# Reading a minibinder interface with a bacterial C1q domain, edit by edit

The target is a bacterial C1q domain-containing protein. Its binding site spans several strands and their neighbouring loops, mixing hydrophobic side chains with small residues and accessible backbone.

Target sequence: MPPRPSKWIKRNDRPEPLLSPSVMQGRNGNTPTSQQNQSFAPITNQPISAFRATSNMNLSVAANAASGVLFQNEQFDLANEYNPDTSTFSPRTAGVYSLNASVEFQANANVDFNLEVVFLVNQDVVGGNNETQAGNLPAVVAITEILQLNAGDTVTVAMRSTAAGTIQATTRTRFAAARVPSLTS

The binder is a 70-residue miniprotein that meets this site mainly through its own strands.

Starting binder sequence: MELKVTTIRLKDGDFLQLTSQEITLPKKGKRTLLAVRYNGNFLGWIIYSKEEIKEVGKEVLKRVKKFKSQ

Predicted complex (target, then binder):
Amino acid sequence: MPPRPSKWIKRNDRPEPLLSPSVMQGRNGNTPTSQQNQSFAPITNQPISAFRATSNMNLSVAANAASGVLFQNEQFDLANEYNPDTSTFSPRTAGVYSLNASVEFQANANVDFNLEVVFLVNQDVVGGNNETQAGNLPAVVAITEILQLNAGDTVTVAMRSTAAGTIQATTRTRFAAARVPSLTS
Amino acid sequence: MELKVTTIRLKDGDFLQLTSQEITLPKKGKRTLLAVRYNGNFLGWIIYSKEEIKEVGKEVLKRVKKFKSQ
Repeated sequence: MPPRPSKWIKRNDRPEPLLSPSVMQGRNGNTPTSQQNQSFAPITNQPISAFRATSNMNLSVAANAASGVLFQNEQFDLANEYNPDTSTFSPRTAGVYSLNASVEFQANANVDFNLEVVFLVNQDVVGGNNETQAGNLPAVVAITEILQLNAGDTVTVAMRSTAAGTIQATTRTRFAAARVPSLTS
Repeated sequence: MELKVTTIRLKDGDFLQLTSQEITLPKKGKRTLLAVRYNGNFLGWIIYSKEEIKEVGKEVLKRVKKFKSQ
């Protein structure tokens, strides 16, 4: 029973009751009969939002000490929402985002270890995954989330290992996101 | 990449642990990557240049205050 480290996680605890859009607000007055019904355009014209980055330098970590993960090689950033200098994704538009990351790690000593990888949303832990690996083998831990984000939120990746070691600067140390199309944005 | 760990004891048995290492940003040069923990809770990290050292302290305290108010 390996619990999530409670010191990482502050759970979201305030689901806001949303007004359910049970029906479109203008529908009663704008039924398309033969006149100009202009409420009939549900497709958003938001710019495509997607980025992907990989790591370009190894980072050392101490045993049981959390560390940020850097992804300085920006491959693409279609809406200019990723800052490779801080390895931070910040959406420009509120919406639902699919997030993906993975981290490759190698322990310094031949000792089995647990590698945990998480997203930080506005510096709070959201999501995560962990795996135990033999000390003489690298570990690659991947995480995914689908999250509601506001414009200006920050998303970064952090890790912790039970053994001291090195985050490896390979293409398996990567971070990406894309916005799910939405009719209500 | 040599890690440095600094532990700062606060009132009432609280403590702040700062872990740092030097990094190089591809077009910007040397920076420090600083990981922040408060009473064992990870409060994220900060990347800064030498000229920003005073602002780092303010940001760390801001994160601690936010954490405590939750």

Every structure and binding outcome described here comes from computation, with no experimental measurement behind it. Each variant is compared with the parent sequence, meaning the best design up to that point.

## Q21R

Binder Gln21, in the second strand, rests against target Leu59 and hydrogen-bonds to the backbone of target Ser60. Can arginine do the same job?

Result: The edit is predicted to be severely damaging. No reliable binding arrangement emerges, perhaps because the longer, charged side chain cannot reproduce glutamine's fit.

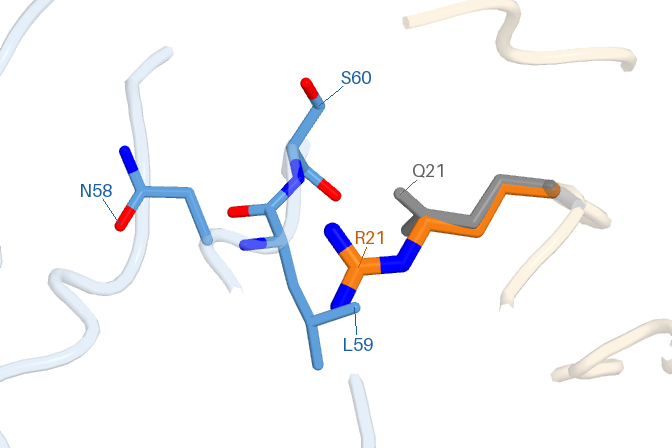
Q21R laid onto the parent's pose, with the old side chain gray, the new one orange, and target Asn58, Leu59 and Ser60 blue. The close-ups each come from a single predicted structure, whose polar contacts are dashed; the description keeps to bonds found in a majority of the models.

## L3I

Leu3, in a binder loop, lies against target Ser60, Val61 and Ala62. What happens when it becomes its isomer, isoleucine?

Result: The modelled interface deteriorates sharply, and the binder's placement becomes uncertain. Size and hydrophobicity hardly change, so branching closer to the backbone is the likely problem.

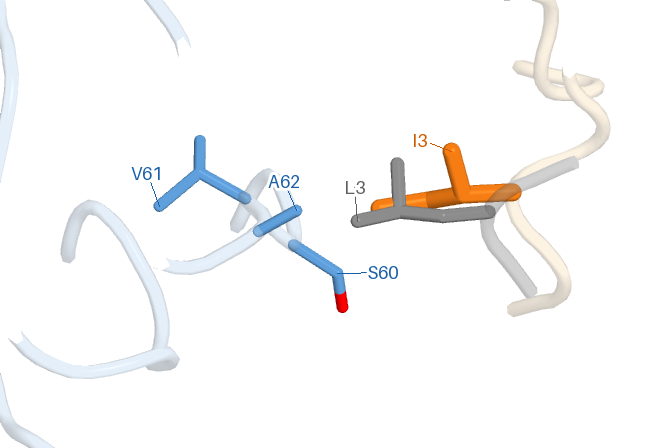
L3I beside target Ser60, Val61 and Ala62.

## W45P

Trp45, in the binder's fourth strand, covers target Gly68 and Thr156. How does proline fare here?

Result: Proline is predicted to diminish binding greatly, leaving no dependable pose. It removes a broad ring and a backbone NH, so both the packing and the strand itself may suffer.

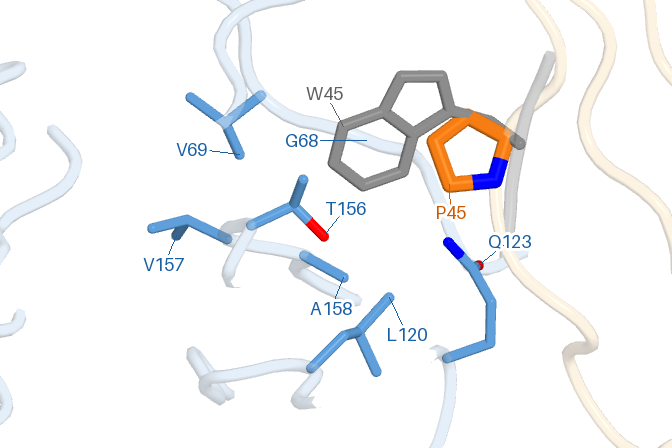
W45P laid onto the parent's pose, near target Gly68, Leu120 and Thr156.

## F42Q

On the same binder strand, Phe42 nestles among target Ala66, Ser67, Leu120 and Ala158. Can polar glutamine replace the ring?

Result: The edit is predicted to be damaging. The complex is too uncertain to show new contacts, but an amide probably suits this largely nonpolar patch less well.

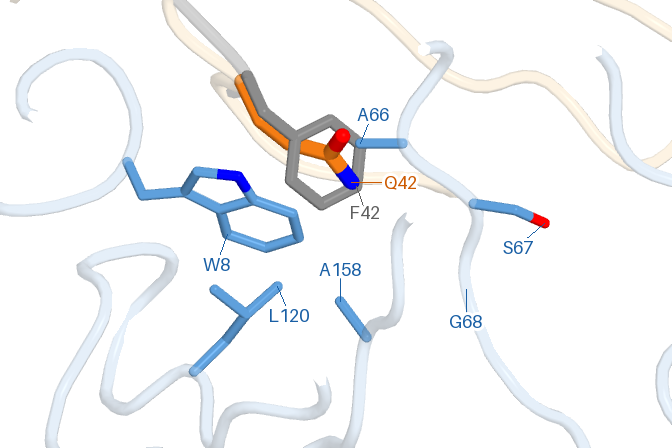
F42Q laid onto the parent's pose, near target Ala66, Ser67, Leu120 and Ala158.

## I23T+G40Y

Binder Ile23, in the second strand, touches target Met57 and Leu70, while the binder's loop residue Gly40 has no consistent partner. What do threonine and tyrosine do together?

Result: The modelled interface deteriorates badly, with no trustworthy placement. Threonine may weaken hydrophobic packing, or tyrosine may strain the loop; their effects cannot be separated.

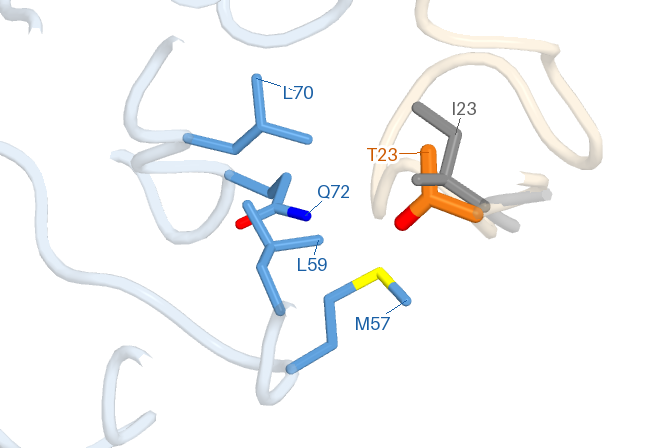
I23T laid onto the parent's pose, near target Met57, Leu59, Leu70 and Gln72.

## A35N

Ala35, in the binder's third strand, only grazes target Ala66. What does a larger, polar asparagine change?

Result: It is predicted to boost binding greatly, and A35N enters the parent sequence. Asn35 sits against target Ser67 and hydrogen-bonds both to it and to the backbone of target Gly68. The amide apparently satisfies polar groups that alanine cannot, outweighing a lost contact between binder Phe42 and target Ala158.

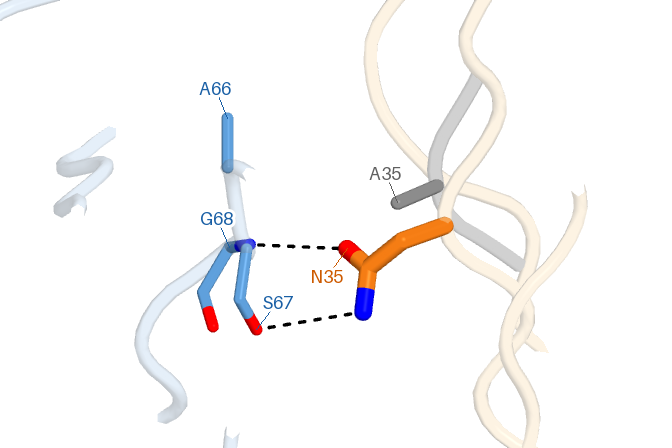
A35N beside target Ala66, Ser67 and Gly68.

## R37W

Further along that strand, binder Arg37 leans on target Ala65. How does tryptophan compare?

Result: The modelled interface deteriorates. Trp37 touches target Ala65 and Ala66 and hydrogen-bonds to the latter's backbone, so the contacts alone do not explain the decline. The bulky ring may be awkward to accommodate.

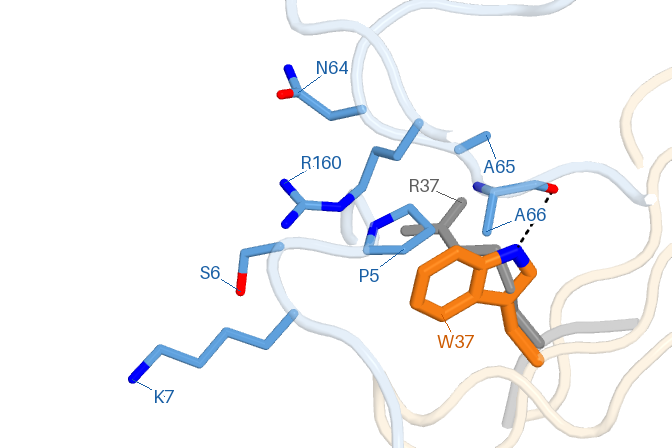
R37W with target residues including Asn64, Ala65, Ala66 and Arg160.

## R37N

The parent sequence still has Arg37 against target Ala65. What if asparagine takes its place?

Result: This edit is predicted to be advantageous and is carried forward. Asn37 touches target Ala65 and Ala66 and bonds to the Ala66 backbone just as tryptophan does, suggesting that compactness makes the difference. Elsewhere, binder Thr24 gains a backbone hydrogen bond to target Gln72 and binder Phe42 regains target Ala158, while binder Ile47 loses its packing against target Leu70.

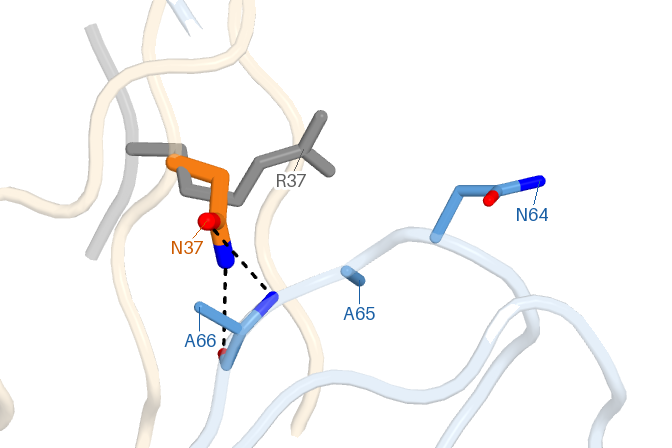
R37N beside target Asn64, Ala65 and Ala66.

## Q21H

Binder Gln21 now lies against target Leu59 and Ser60, still bonding to the Ser60 backbone. Can histidine, another hydrogen-bonding residue, stand in?

Result: Histidine is predicted to be highly damaging. It keeps the hydrogen bond and the Leu59 contact but loses the Ser60 packing. Binder Lys28 also loses its salt bridge to target Asp85, which binder Pro26 now touches. The rigid ring may subtly change how the binder sits.

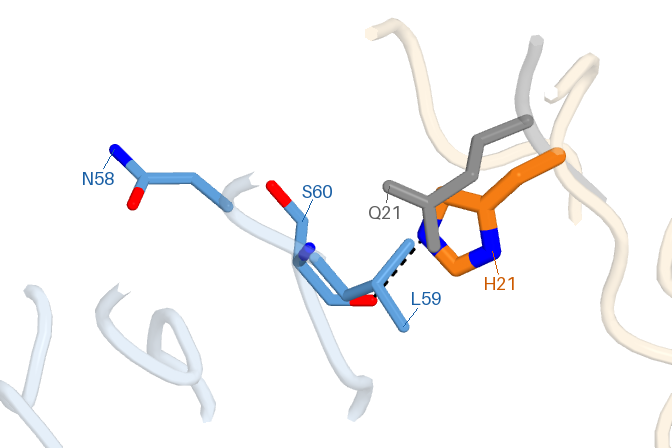
Q21H beside target Asn58, Leu59 and Ser60.

## F67L

Phe67, in the binder's helix, makes no lasting contact with the target. Does a change to leucine matter?

Result: The edit is predicted to be tolerated, with essentially no change, and is not kept. Binder Leu67 also stays off the interface, which probably explains the indifference. A new contact between binder Leu43 and target Ile9 brings no evident benefit.

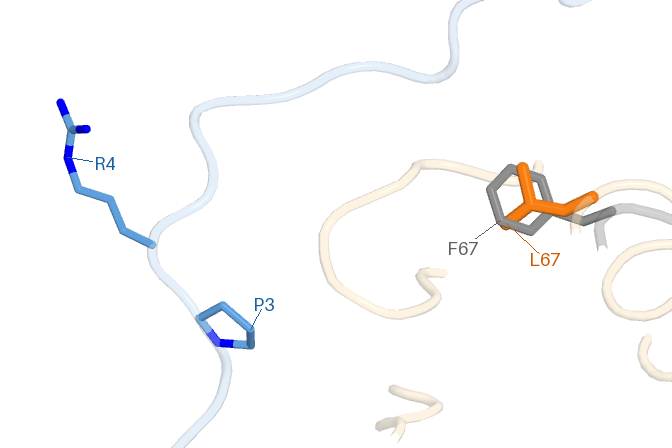
F67L with target Pro3 and Arg4.

## Q21Y+N35Q

Binder Gln21 hydrogen-bonds to target Ser60, and binder Asn35 to target Ser67 and Gly68. What if both grow, into tyrosine and glutamine respectively?

Result: The pair is predicted to diminish binding sharply, and no convincing pose remains. Either larger side chain could upset hydrogen-bond geometry, so neither can be singled out.

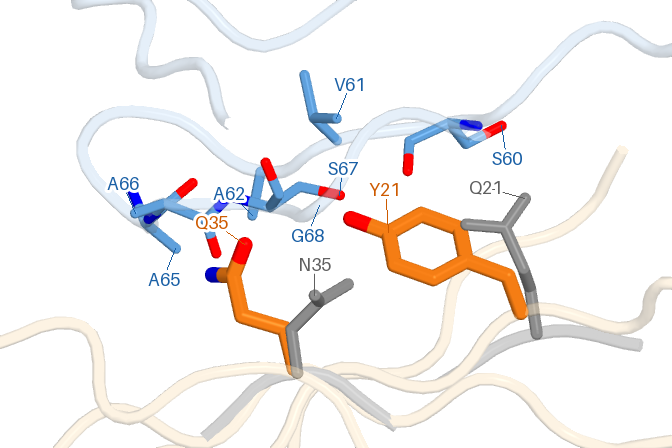
Q21Y+N35Q laid onto the parent's pose, near target Ser60, Val61, Ser67 and Gly68.

## F15Y+L33M

Binder Phe15, in the second strand, has no regular target contact, while binder Leu33, in the third, meets target Leu59 and Leu70. How do tyrosine and methionine perform?

Result: The modelled interface improves, and both edits join the parent sequence. Met33 keeps both leucine contacts and adds target Gly68, while Tyr15 remains unengaged. Methionine's flexible chain may fit this surface more closely, although no variant isolates its contribution.

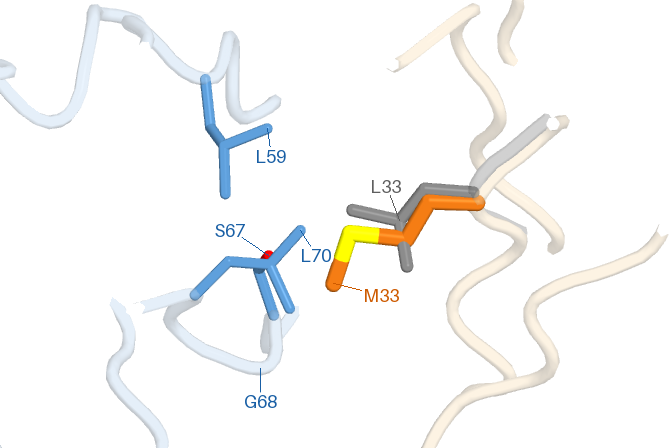
L33M beside target Leu59, Ser67, Gly68 and Leu70.

## E22S

Glu22, in the binder's second strand, just brushes target Met57. What follows from substituting a small, neutral serine?

Result: The modelled interface holds about level, and the parent sequence stays. Ser22 is equally marginal to target Met57, suggesting that this side chain contributes little.

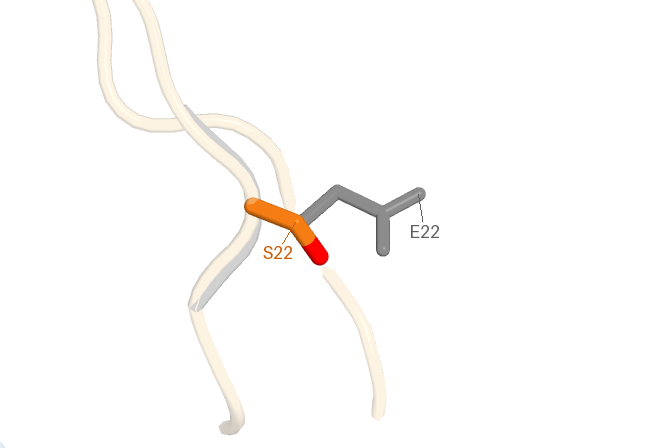
E22S, with no target residue close enough to be drawn.

## G40E

The binder's loop residue Gly40 now hydrogen-bonds through its backbone to target Arg160. What does glutamate do there?

Result: G40E is predicted to be tolerated, making little difference, and is not adopted. Glu40 trades that bond for contact with target Lys7, and the two changes may roughly cancel.

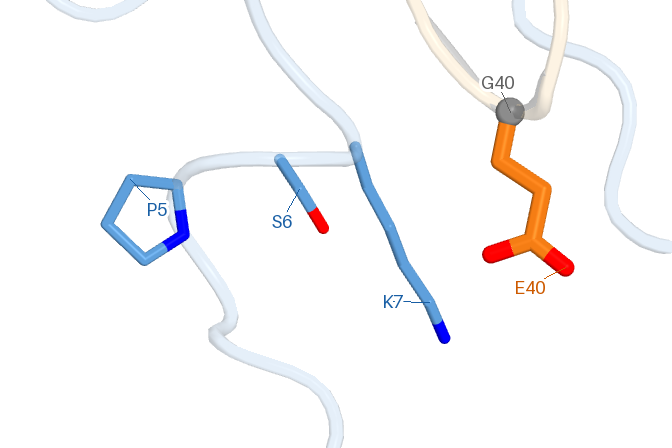
G40E beside target Pro5, Ser6 and Lys7.

## L25E+I47R

Binder Leu25, in the second strand, rests on target Asp85, and binder Ile47, in the fourth, skims target Leu70 and Asp85. What happens when both become charged?

Result: The combination is predicted to be very damaging. The binder adopts a different pose in which neither new residue reliably touches the target. Repulsion between binder Glu25 and target Asp85 is plausible, but the arginine could also be responsible.

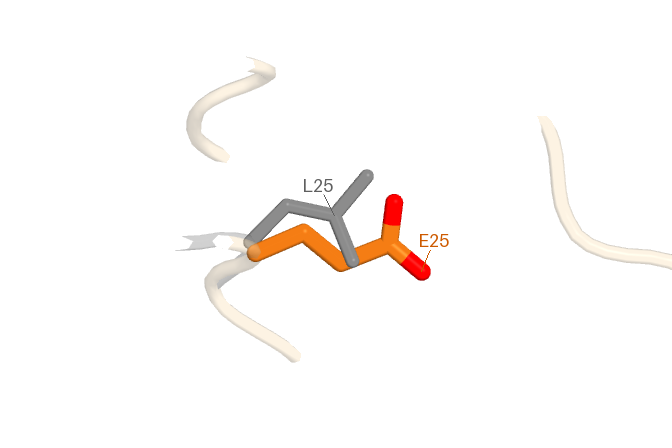
L25E with the old binder laid onto the new pose and no target residue near enough to be drawn.

## N35F

Binder Asn35 hydrogen-bonds to target Ser67 and the backbone of target Gly68. How does an aromatic ring compare with that amide?

Result: The modelled interface deteriorates steeply. Phe35 presses against target Leu59, Ser67 and Gly68, but the hydrogen bonds vanish and the pose shifts. Extra nonpolar contact seems a poor substitute for polar pairing here.

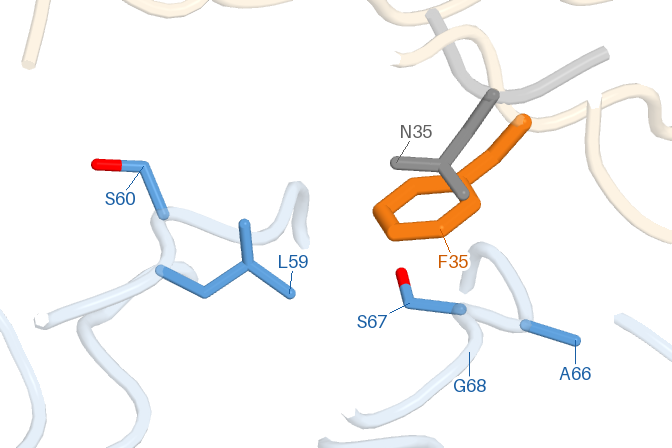
N35F near target Leu59, Ser67 and Gly68.

## Q21M

Binder Gln21 combines packing against target Leu59 and Ser60 with a bond to the Ser60 backbone. Can methionine, similar in length but nonpolar, fill the role?

Result: Methionine is predicted to diminish binding drastically, and the binder cannot be placed with confidence. Taken with the arginine and histidine variants, this suggests that both glutamine's shape and its amide matter.

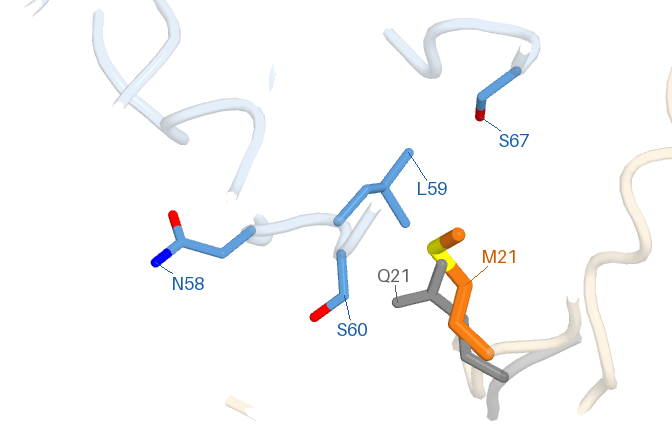
Q21M laid onto the parent's pose, near target Asn58, Leu59, Ser60 and Ser67.

## What this target wants from a binder

The best design overall carries F15Y+L33M+A35N+R37N. Its interface is modelled with confidence, and it is predicted to bind far better than the starting design.

Final binder sequence: MELKVTTIRLKDGDYLQLTSQEITLPKKGKRTMLNVNYNGNFLGWIIYSKEEIKEVGKEVLKRVKKFKSQ

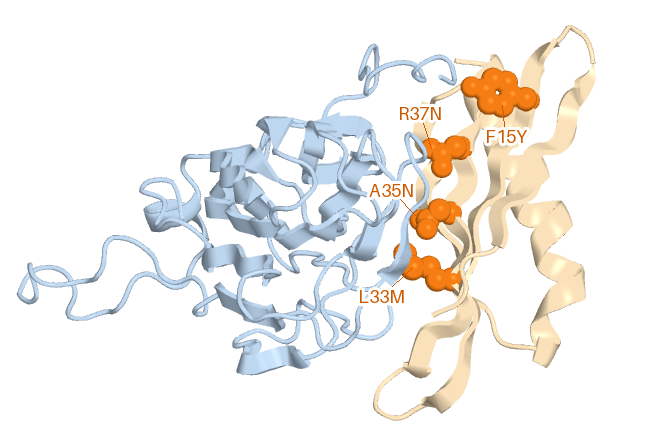
The whole final complex, with the target pale blue, the binder pale orange and the side chains that differ from the start as orange spheres.

The predictions favor amide side chains that reach the target's backbone: binder Gln21 to target Ser60, binder Asn35 to target Gly68 (with a further bond to Ser67), and binder Asn37 to target Ala66. Fit seems to count as much as the bond itself, since histidine at 21 and tryptophan at 37 make those backbone bonds yet fare worse.

Around these polar anchors, the predictions favor well-shaped hydrophobic residues. Binder Leu3 suits the target stretch from Ser60 to Ala62, and the binder's aromatic Phe42 and Trp45 cover the surface around target Gly68, Leu120 and Thr156. Binder Ile23 and Met33 share the patch formed by target Met57, Leu59 and Leu70, though the evidence for each comes from paired edits. Binder Lys28 supplies a positive partner for target Asp85.

The changes to avoid, on these predictions, are bulky rings at the amide positions, other departures from Gln21, isoleucine at 3, a polar replacement for Phe42, proline at 45, and the pairs I23T+G40Y and L25E+I47R. Binder positions 22 and 67 appear more forgiving, and position 40 accepts glutamate.